The target is a helix-turn-helix, conjugative transposon-like domain from a Paenibacillaceae protein, and the binder is an antibody Fv.

Target: MEAQNDPRVVPDDEFLTLLHRAKQNDPEAVLQLIELYKGDILRVSKYIHSPAEDAVSDIILEFLELIKEQEDQDK

Starting Fv: VH: EVQLVESGGGVVQPGGSLRLSCAASGFTFIASEMSWIRQAPGKGLEWVSGINPIVNFTYYRDSVKGRFTISRDNSRKTLYLQMNSLRAEDTAVYYCARRPGGGQGISRIDYWGQGTTVTVSS VL: DIVMTQTPLSLPVTPGEPASISCRSNQDFSDDDEDPTLEWYLQKPGQSPRLLIYKVSNRASGVPDRFSGSGAGTDFTLRISRVEAEDVGVYYCMQNEYIPFTFGQGTKVDIK

Folding the sequences together gives this model.
Amino acid sequence: MEAQNDPRVVPDDEFLTLLHRAKQNDPEAVLQLIELYKGDILRVSKYIHSPAEDAVSDIILEFLELIKEQEDQDK
Amino acid sequence: EVQLVESGGGVVQPGGSLRLSCAASGFTFIASEMSWIRQAPGKGLEWVSGINPIVNFTYYRDSVKGRFTISRDNSRKTLYLQMNSLRAEDTAVYYCARRPGGGQGISRIDYWGQGTTVTVSS
Amino acid sequence: DIVMTQTPLSLPVTPGEPASISCRSNQDFSDDDEDPTLEWYLQKPGQSPRLLIYKVSNRASGVPDRFSGSGAGTDFTLRISRVEAEDVGVYYCMQNEYIPFTFGQGTKVDIK
């Protein structure tokens, strides 16, 4: 049997609360969401044909715009 | 319980179009990256396309780029694959698959639907 | 593209005996000294694939401990310590670190 180092799984209700706070421009919530998705952001940035810092910045901007416009989450 | 149910497969002629759907339930859909993975008859698995959680960033294998479009509707918890200009080599079972996003543990494709069959023949 | 090559492609087994499947990549796809995102799947006849192992050596929930994964660099192994009849099917390795994500060709495990 192998014990594994799984990172903490964020419960769905906690994630949705964080998303709601970020939509209301809570900067702590925005930073927490970016941190939760840092791995995804970095992986996606490898797909963009531009310098890594510019690609990451563009993805973060898209992420923040999506948060501001709409998230629709049924339970 | 996580469920992924694909639909929209069928038989089409070369050059035709189909739209696949994947209805998701049992998890926070917006938090997950979604993928389409296909399997031609008697062949192995082939990743087709993915869409990043939340930001809807999309990516494709080269052979489908420009012909297939992945999208998602977070309010309906549904993943889509619009397939245009279909070719005989696109014939396969198409699976919807989930990769948990940030805060959902180590990245891995952990759930697959049952698949929907696309047949491109003249 | 990262090409994943499995050997053998066909593996007849006797229940109770160990089995091993090799998966090799044409290039190292790990970042730093972290284990790469290398996964193993089982597709039983008539079923969708099921995740067995992720990040080289972590067993997915509900996977029996007779399954284990190991490897580093470009060489990875799935081992079944004592094969059971229910283990028949096609086993795939997959790298899901770099786009396009790629699978090995599959290894068909069958009872002799």
């Amino acid at each position: 049997m192998e014990a594994q180092n799984d990172p903490r799984v964020v419960p769905d209700d906690e994630f949705l609360t964080l998303l709601h706070r970020a939509k209301q421009n809570d900067p702590e919530a925005v930073l927490q969401l970016i941190e939760l998705y840092k791995g995804d952001i970095l992986r996606v940035s490898k797909y963009i044909h531009s310098p890594a810092e510019d690609a990451v910045s563009d993805i973060i901007l898209e992420f923040l715009e999506l948060i501001k416009e709409q998230e629709d989450q049924d339970k | 319980e996580v469920q992924l149910v694909e639909s929209g497969g069928g038989v089409v002629q070369p050059g035709g179009s189909l739209r696949l759907s994947c209805a998701a339930s049992g998890f926070t859909f917006i938090a997950s990256e979604m993928s389409w993975i296909r399997q031609a008859p008697g062949k192995g698995l082939e990743w087709v396309s993915g869409i990043n959680p939340i930001v809807n960033f999309t990516y494709y294998r080269d052979s489908v780029k420009g012909r297939f479009t992945i999208s998602r509707d977070n309010s309906r918890k549904t993943l889509y694959l619009q397939m245009n200009s279909l070719r005989a080599e696109d014939t396969a079972v198409y699976y919807c698959a989930r990769r948990p996003g940030g805060g959902q543990g180590i990245s891995r494709i952990d759930y697959w639907g049952q698949g929907t069959t696309v047949t491109v023949s003249s | 593209d990262i090409v994943m090559t499995q050997t053998p492609l066909s593996l007849p087994v006797t229940p109770g005996e160990p089995a091993s499947i090799s998966c090799r990549s044409n290039q190292d796809f790990s970042d730093d000294d972290e284990d790469p995102t290398l996964e193993w799947y089982l597709q039983k006849p008539g079923q969708s694939p099921r995740l067995l192992i992720y990040k080289v050596s972590n067993r997915a929930s509900g996977v029996p401990d007779r399954f284990s994964g190991s490897g580093a660099g470009t060489d990875f192994t799935l081992r079944i310590s004592r094969v059971e009849a229910e283990d028949v099917g096609v086993y795939y390795c997959m790298q899901n670190e770099y786009i396009p994500f790629t699978f090995g060709q599959g290894t068909k495990v069958d009872i002799k």

The site is largely helical: a hydrophobic surface around F15, Y37, V44, Y47 and F63, interrupted by charged D40 and R43 and flanked by the N-terminal loop. Binder residues are marked HC (heavy chain) or LC (light chain); unmarked residues belong to the target. Numbering runs sequentially along each chain. Every structure and binding outcome here comes from computational prediction, with nothing measured. Each step modifies the incumbent, the best design so far.

## Step 1

Consider HC R99W with LC N58A and LC F101Y. Relative to the starting design, predicted affinity is essentially unchanged. HC R99 in CDR-H3 sits near the like-charged R43, and LC N58 rests on Q4. The variant cannot be placed reliably, so we cannot say what replaces those interactions.

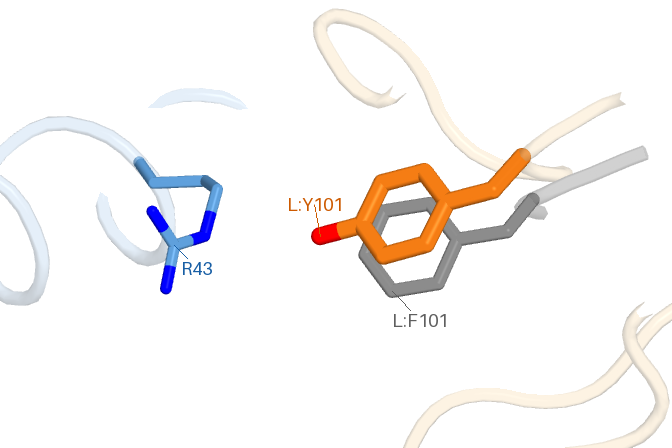
LC F101Y beside target R43, with the old side chain gray, the new one orange and target residues blue. Here and below, any dashes link polar atoms that lie close in one sampled model; only those that persist from model to model count as bonds in the text.

## Step 2

In the variant with HC T28S, LC Y54P and LC F101Y, modelled binding is about as strong as the incumbent's. Threonine at HC 28, in CDR-H1, hydrogen-bonds to D12 and packs against F15; serine only grazes them. The LC positions make marginal contact at most. That hydrogen bond may be worth little.

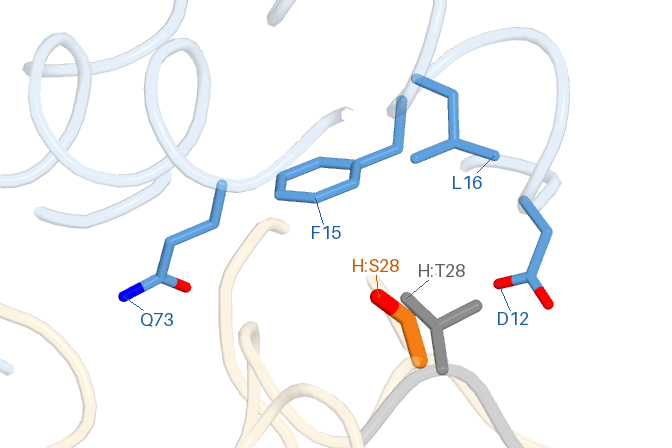
HC T28S with target D12, F15 and L16.

## Step 3

The next variant carries HC T28I, HC V55L, HC G101I and LC D32Y. It is predicted to be a far stronger binder and becomes the incumbent. HC I28 gives up the hydrogen bond but packs against D12, F15 and L16. In CDR-H3, HC I101 lies against Y37 and D40, which glycine only brushed. HC 55 stays on E62, and LC 32 remains out of contact.

D40 also gains a hydrogen bond from HC N52 and a salt bridge from HC R99. Added nonpolar burial and better partners for this acid plausibly explain the gain, though no substitution is isolated.

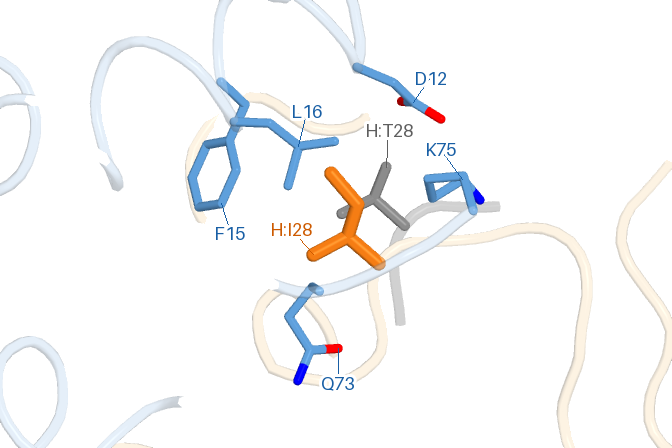
HC T28I with target D12, F15 and L16.

## Step 4

For HC I28T, HC P53V and HC I101F together, the computed effect is strongly unfavorable. Threonine no longer reaches L16, and HC F101 trades D40 for L36. HC V53 picks up Y37, but the pose shifts and the HC R99 salt bridge breaks. Undoing some of the preceding gains probably contributes.

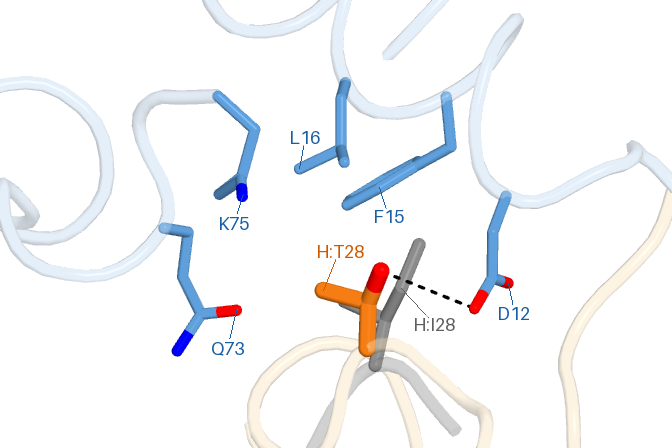
HC I28T with target D12, F15 and L16.

## Step 5

With HC F27Q, HC G105M, HC I106H and LC Y54K, predicted recognition is poorer than the incumbent's. HC Q27 reaches L16, but histidine loses the packing of HC I106 on D6, and HC M105 and LC K54 find no lasting partner. The Fv shifts, pulling HC R99 off D40 and R43. A disturbed CDR-H3 is one possible cause.

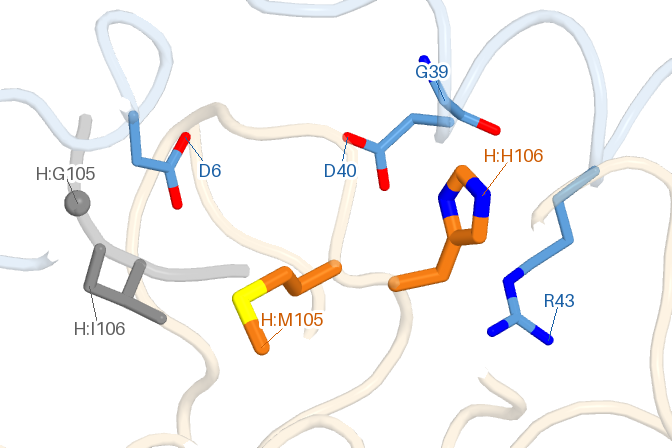
HC I106H and HC G105M with target D6, D40 and R43, the old binder superposed on the new pose.

## Step 6

Take HC I101L, LC N96Y and LC F101Q. Predicted affinity falls. Leucine keeps isoleucine's contacts with Y37 and D40, so the clearer changes are in CDR-L3: the backbone hydrogen bond from LC 96 to R43 disappears, as does the packing of LC F101 against it. HC R99 also leaves R43, suggesting a cost to uncovering that long side chain.

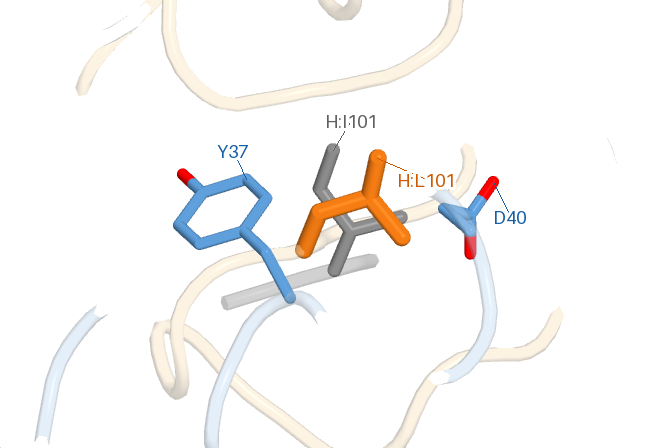
HC I101L with target Y37 and D40.

## Step 7

With HC G26E, HC I30V, HC Y59R and HC G103I, modelled binding is much weaker. HC E26 comes near the acidic D12, the shorter HC V30 keeps Q70 but loses L19, and HC R59 abandons the tyrosine's contact with Y47. HC I103 packs against R8 and V10, replacing glycine's backbone hydrogen bond to V10. The pose moves, and any of these changes could be responsible.

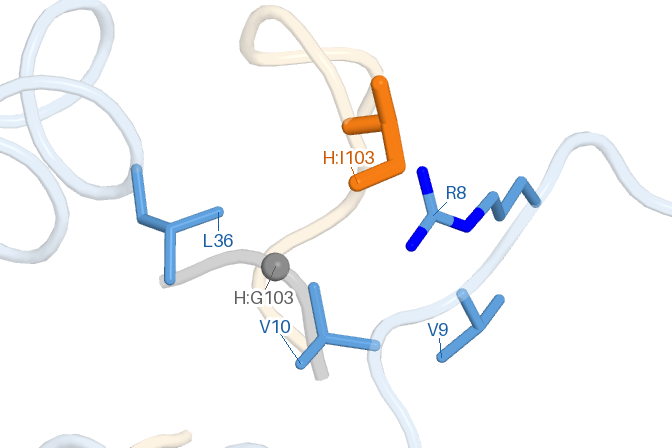
HC G103I with target R8, V9 and V10, the old binder superposed on the new pose.

## Step 8

The variant combining HC I30L, HC G103T, HC G105R and HC I106Y is expected to be the weaker binder. Leucine loses isoleucine's hold on L19 and Q70, so hydrophobicity alone seems insufficient at HC 30. HC Y106 moves from D6 to P7, and HC R105 finds no partner. In the shifted pose, neither HC 103 nor HC Q104 hydrogen-bonds to the V10 backbone.

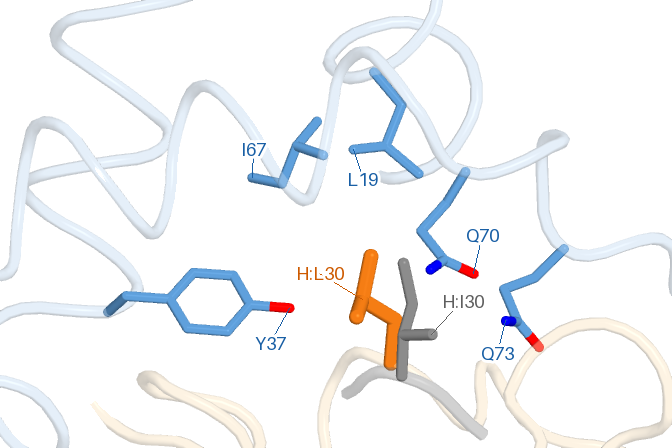
HC I30L with target L19, Y37 and Q70.

## Step 9

For HC A31D, HC N52K, HC L55F and HC Y59R, the prediction is strongly unfavorable. In the incumbent, HC A31 skirts F15 and Y37, HC N52 meets D40 and V44, HC L55 rests on E62, and HC Y59 on Y47. No trustworthy pose emerges for the variant. New charges and bulk may fit this surface badly, but that is conjecture.

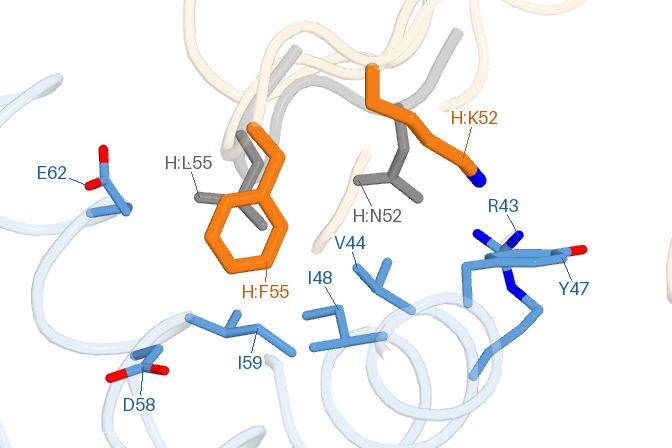
HC L55F and HC N52K with target V44, Y47 and E62.

## Step 10

With HC I101F, HC G102F and LC I99P, predicted recognition is poorer. HC F101 covers F15, L36 and Y37 but leaves D40, while HC F102 merely grazes R8. LC P99 still packs against Y47 but loses the backbone hydrogen bond to it; proline has no amide hydrogen to donate. The extra aromatic surface apparently does not compensate.

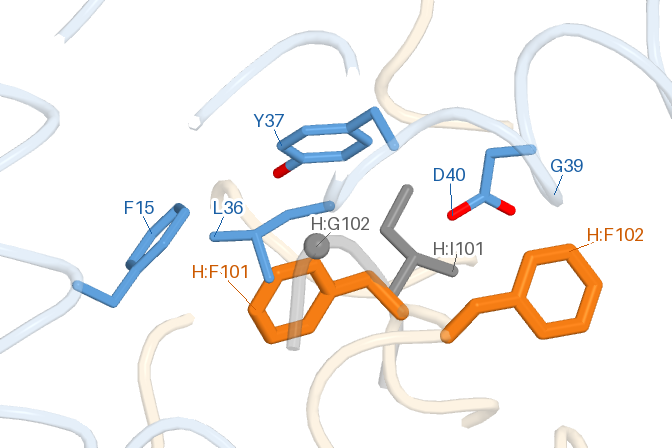
HC I101F and HC G102F with target F15, L36, Y37 and D40.

## Step 11

Now consider HC I54V, HC F57A and HC G103P. Computed affinity drops. In CDR-H2, valine contacts I59 in place of Y37, D40 and I41, while alanine gives up the ring's packing on V44 and Y47. HC P103 keeps the V10 backbone bond and adds packing, though HC Q104 loses its own bond to V10. Stripping the HC 57 ring is a plausible cost.

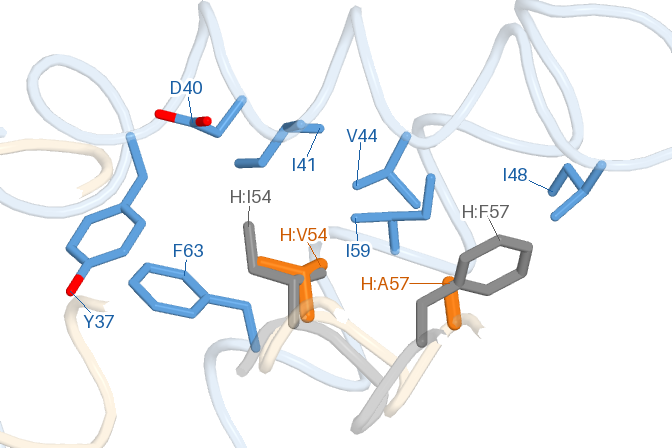
HC I54V and HC F57A with target Y37, D40, I41, V44 and I59.

## Step 12

With HC Y59H, HC R99K and LC F101M, modelled binding matches the incumbent's. Yet all three positions lose contact: HC 59 with Y47, HC 99 with D40 and R43, and LC 101 with R43. The contacts do not explain this tolerance, and it cautions against blaming earlier declines on these interactions alone.

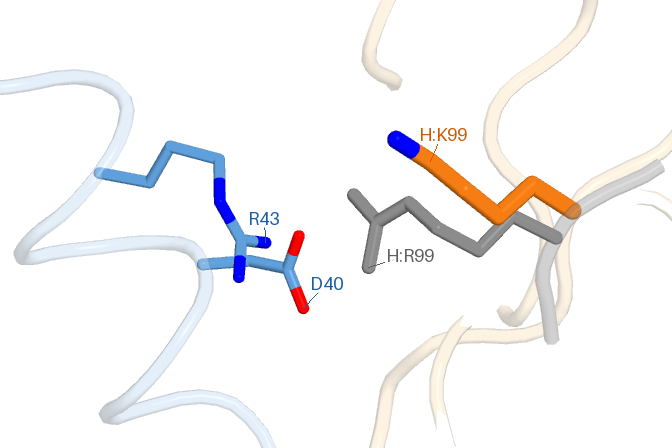
HC R99K with target D40 and R43.

## Step 13

The variant with HC I30F, HC S32H and HC P53V is predicted to be the stronger binder and becomes the incumbent. HC F30 keeps L19 and Q70 and extends to F15. HC V53 packs against Y37 and F63, where proline only brushed L66. HC 32 makes no steady contact before or after.

Fuller hydrophobic coverage seems to outweigh losing the HC R99 salt bridge. HC P53V also appeared in the much weaker step 4 variant, so its value may depend on its companions.

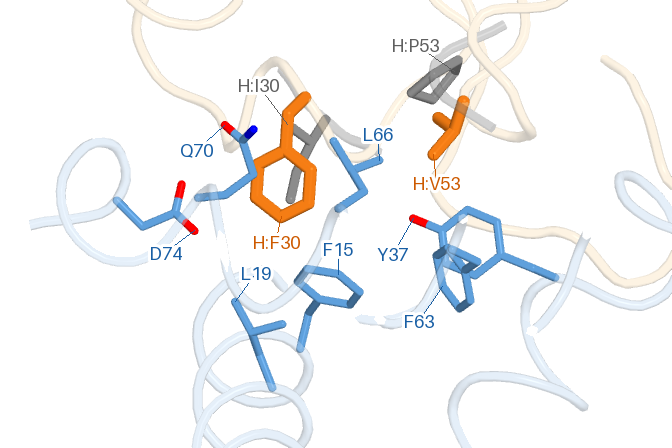
HC I30F and HC P53V with target F15, L19, Y37, F63 and Q70.

## Step 14

For the reversions HC I28T, HC F30I and HC I101G, the computed effect is unfavorable. HC T28 regains its D12 hydrogen bond but loses L16, HC I30 loses F15, and HC G101 gives up packing on F15, L36 and Y37. This supports the collective value of the larger hydrophobic side chains around F15.

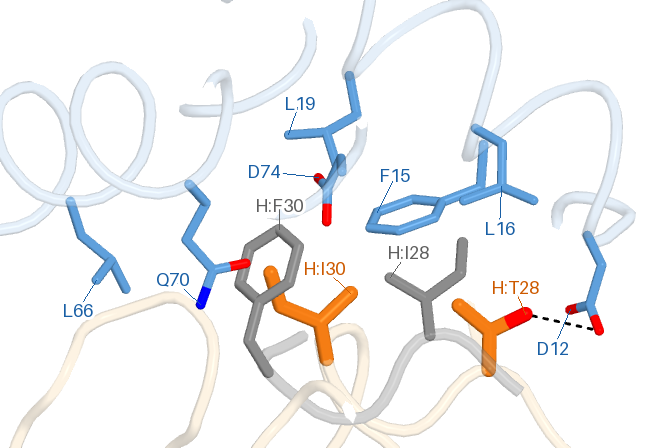
HC I28T and HC F30I with target D12, F15, L16 and L19.

## Step 15

With HC S107T, LC Y54L, LC K55R and LC N96F, predicted recognition is about equal to the incumbent's. HC 107 loses its hydrogen bond to R43 and LC 54 its bond to D6, while LC R55 gains a salt bridge to D6. LC F96 retains the backbone bond to R43. These polar exchanges may simply cancel.

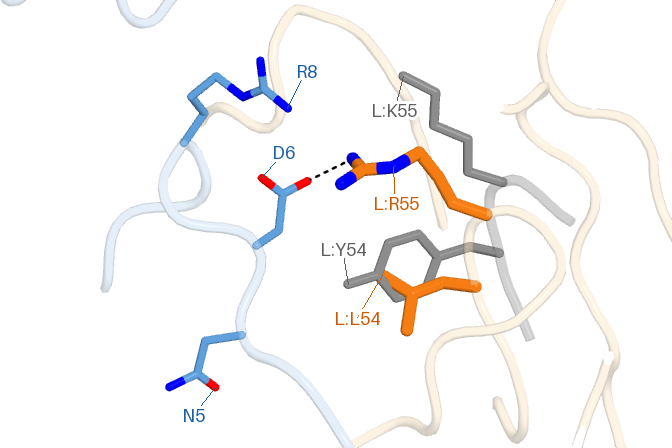
LC Y54L and LC K55R with target D6 and R8.

## Step 16

Consider HC I54L, HC G105S and HC S107N. Predicted affinity barely moves. Leucine keeps D40, I41, I59 and F63 while releasing Y37 and V44. HC S105 has no steady partner, and HC N107 loses serine's hydrogen bond to R43. The pocket around HC 54 appears to accept more than one aliphatic shape.

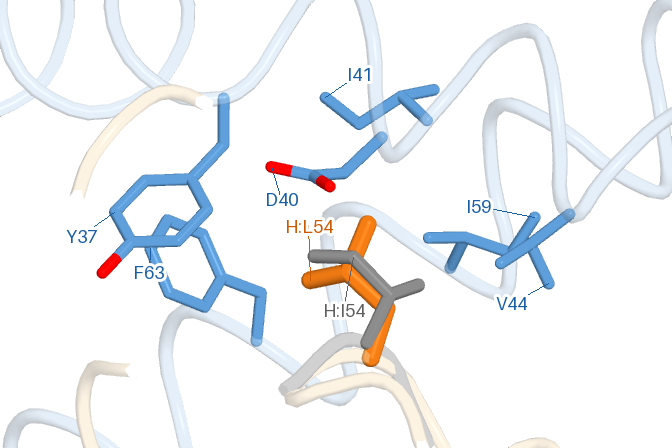
HC I54L with target D40, I41, V44, I59 and F63.

## Step 17

With HC F30I, HC G102K and LC N58L, modelled binding is weaker. HC I30 holds Q70 but loses both F15 and L19. HC K102 only skims L36, and LC 58 stays out of contact. As in step 14, removing the HC 30 ring accompanies a decline, although the lysine could share the blame.

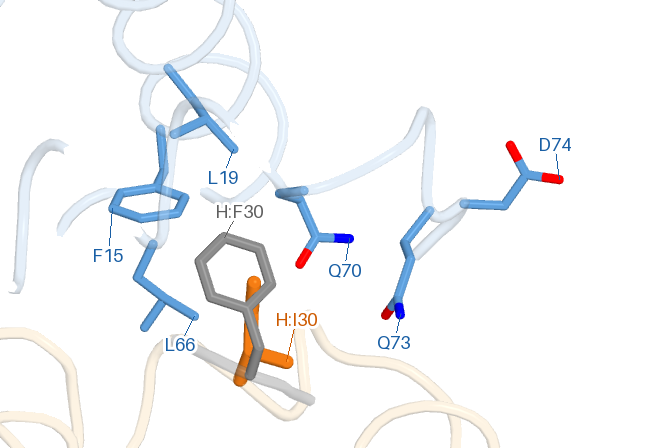
HC F30I with target F15, L19 and Q70.

## Step 18

The variant with HC I54V, LC S30T and LC I99L is predicted to be the stronger binder and becomes the incumbent. Valine releases Y37 and I59 but keeps D40, I41, V44 and F63. LC 99 stays on Y47, and LC 30 makes no steady contact. In the framework, HC N74 gains a hydrogen bond to Q70, and HC K77 one to the K75 backbone.

The substituted residues' contacts do not explain the gain, though a subtle reseating might. Unlike in step 11, HC V54 here has HC F57 and HC V53 nearby.

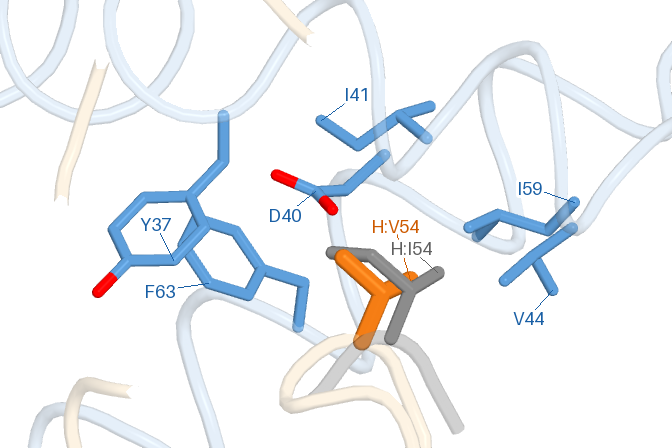
HC I54V with target D40, I41, V44 and F63.

## The resulting design

The best design is that of step 18, with a confidently modelled interface and far stronger predicted binding than the start. It carries HC T28I, I30F, S32H, P53V, I54V, V55L and G101I, and LC S30T, D32Y and I99L.

Final Fv: VH: EVQLVESGGGVVQPGGSLRLSCAASGFIFFAHEMSWIRQAPGKGLEWVSGINVVLNFTYYRDSVKGRFTISRDNSRKTLYLQMNSLRAEDTAVYYCARRPIGGQGISRIDYWGQGTTVTVSS VL: DIVMTQTPLSLPVTPGEPASISCRSNQDFTDYDEDPTLEWYLQKPGQSPRLLIYKVSNRASGVPDRFSGSGAGTDFTLRISRVEAEDVGVYYCMQNEYLPFTFGQGTKVDIK

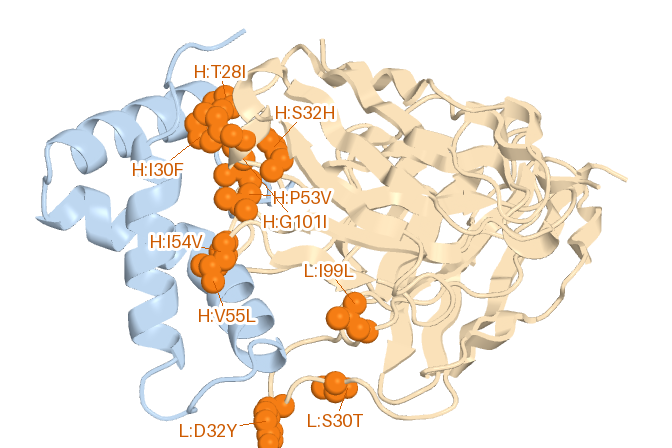
The final complex, target pale blue and binder pale orange, with side chains that differ from the start as orange spheres.

## What this target wants

The predictions chiefly favor well-fitted hydrophobic coverage of the helices, with the caveat that substitutions always came in groups. The patch formed by F15, L16, L19 and L36 suits isoleucine at HC 28, phenylalanine at HC 30 and isoleucine at HC 101. The neighboring surface of Y37, I41, V44 and F63 suits compact aliphatics at HC 53 and HC 54, with HC F57 covering V44, Y47 and I48, and an aliphatic at LC 99 against Y47.

Among polar contacts, HC N52 pairs with D40 and CDR-L3 meets R43. Individual bonds to D6, D12 and R43, and even the HC R99 salt bridge, appear more negotiable.

The predictions argue against shrinking HC 28, 30 or 57, putting phenylalanine at HC 101 or arginine at HC 59, and loading side chains onto the CDR-H3 glycines at HC 102 and HC 103. Bulk seems to help where a hydrophobic surface is ready to receive it and the surrounding loops can stay in place.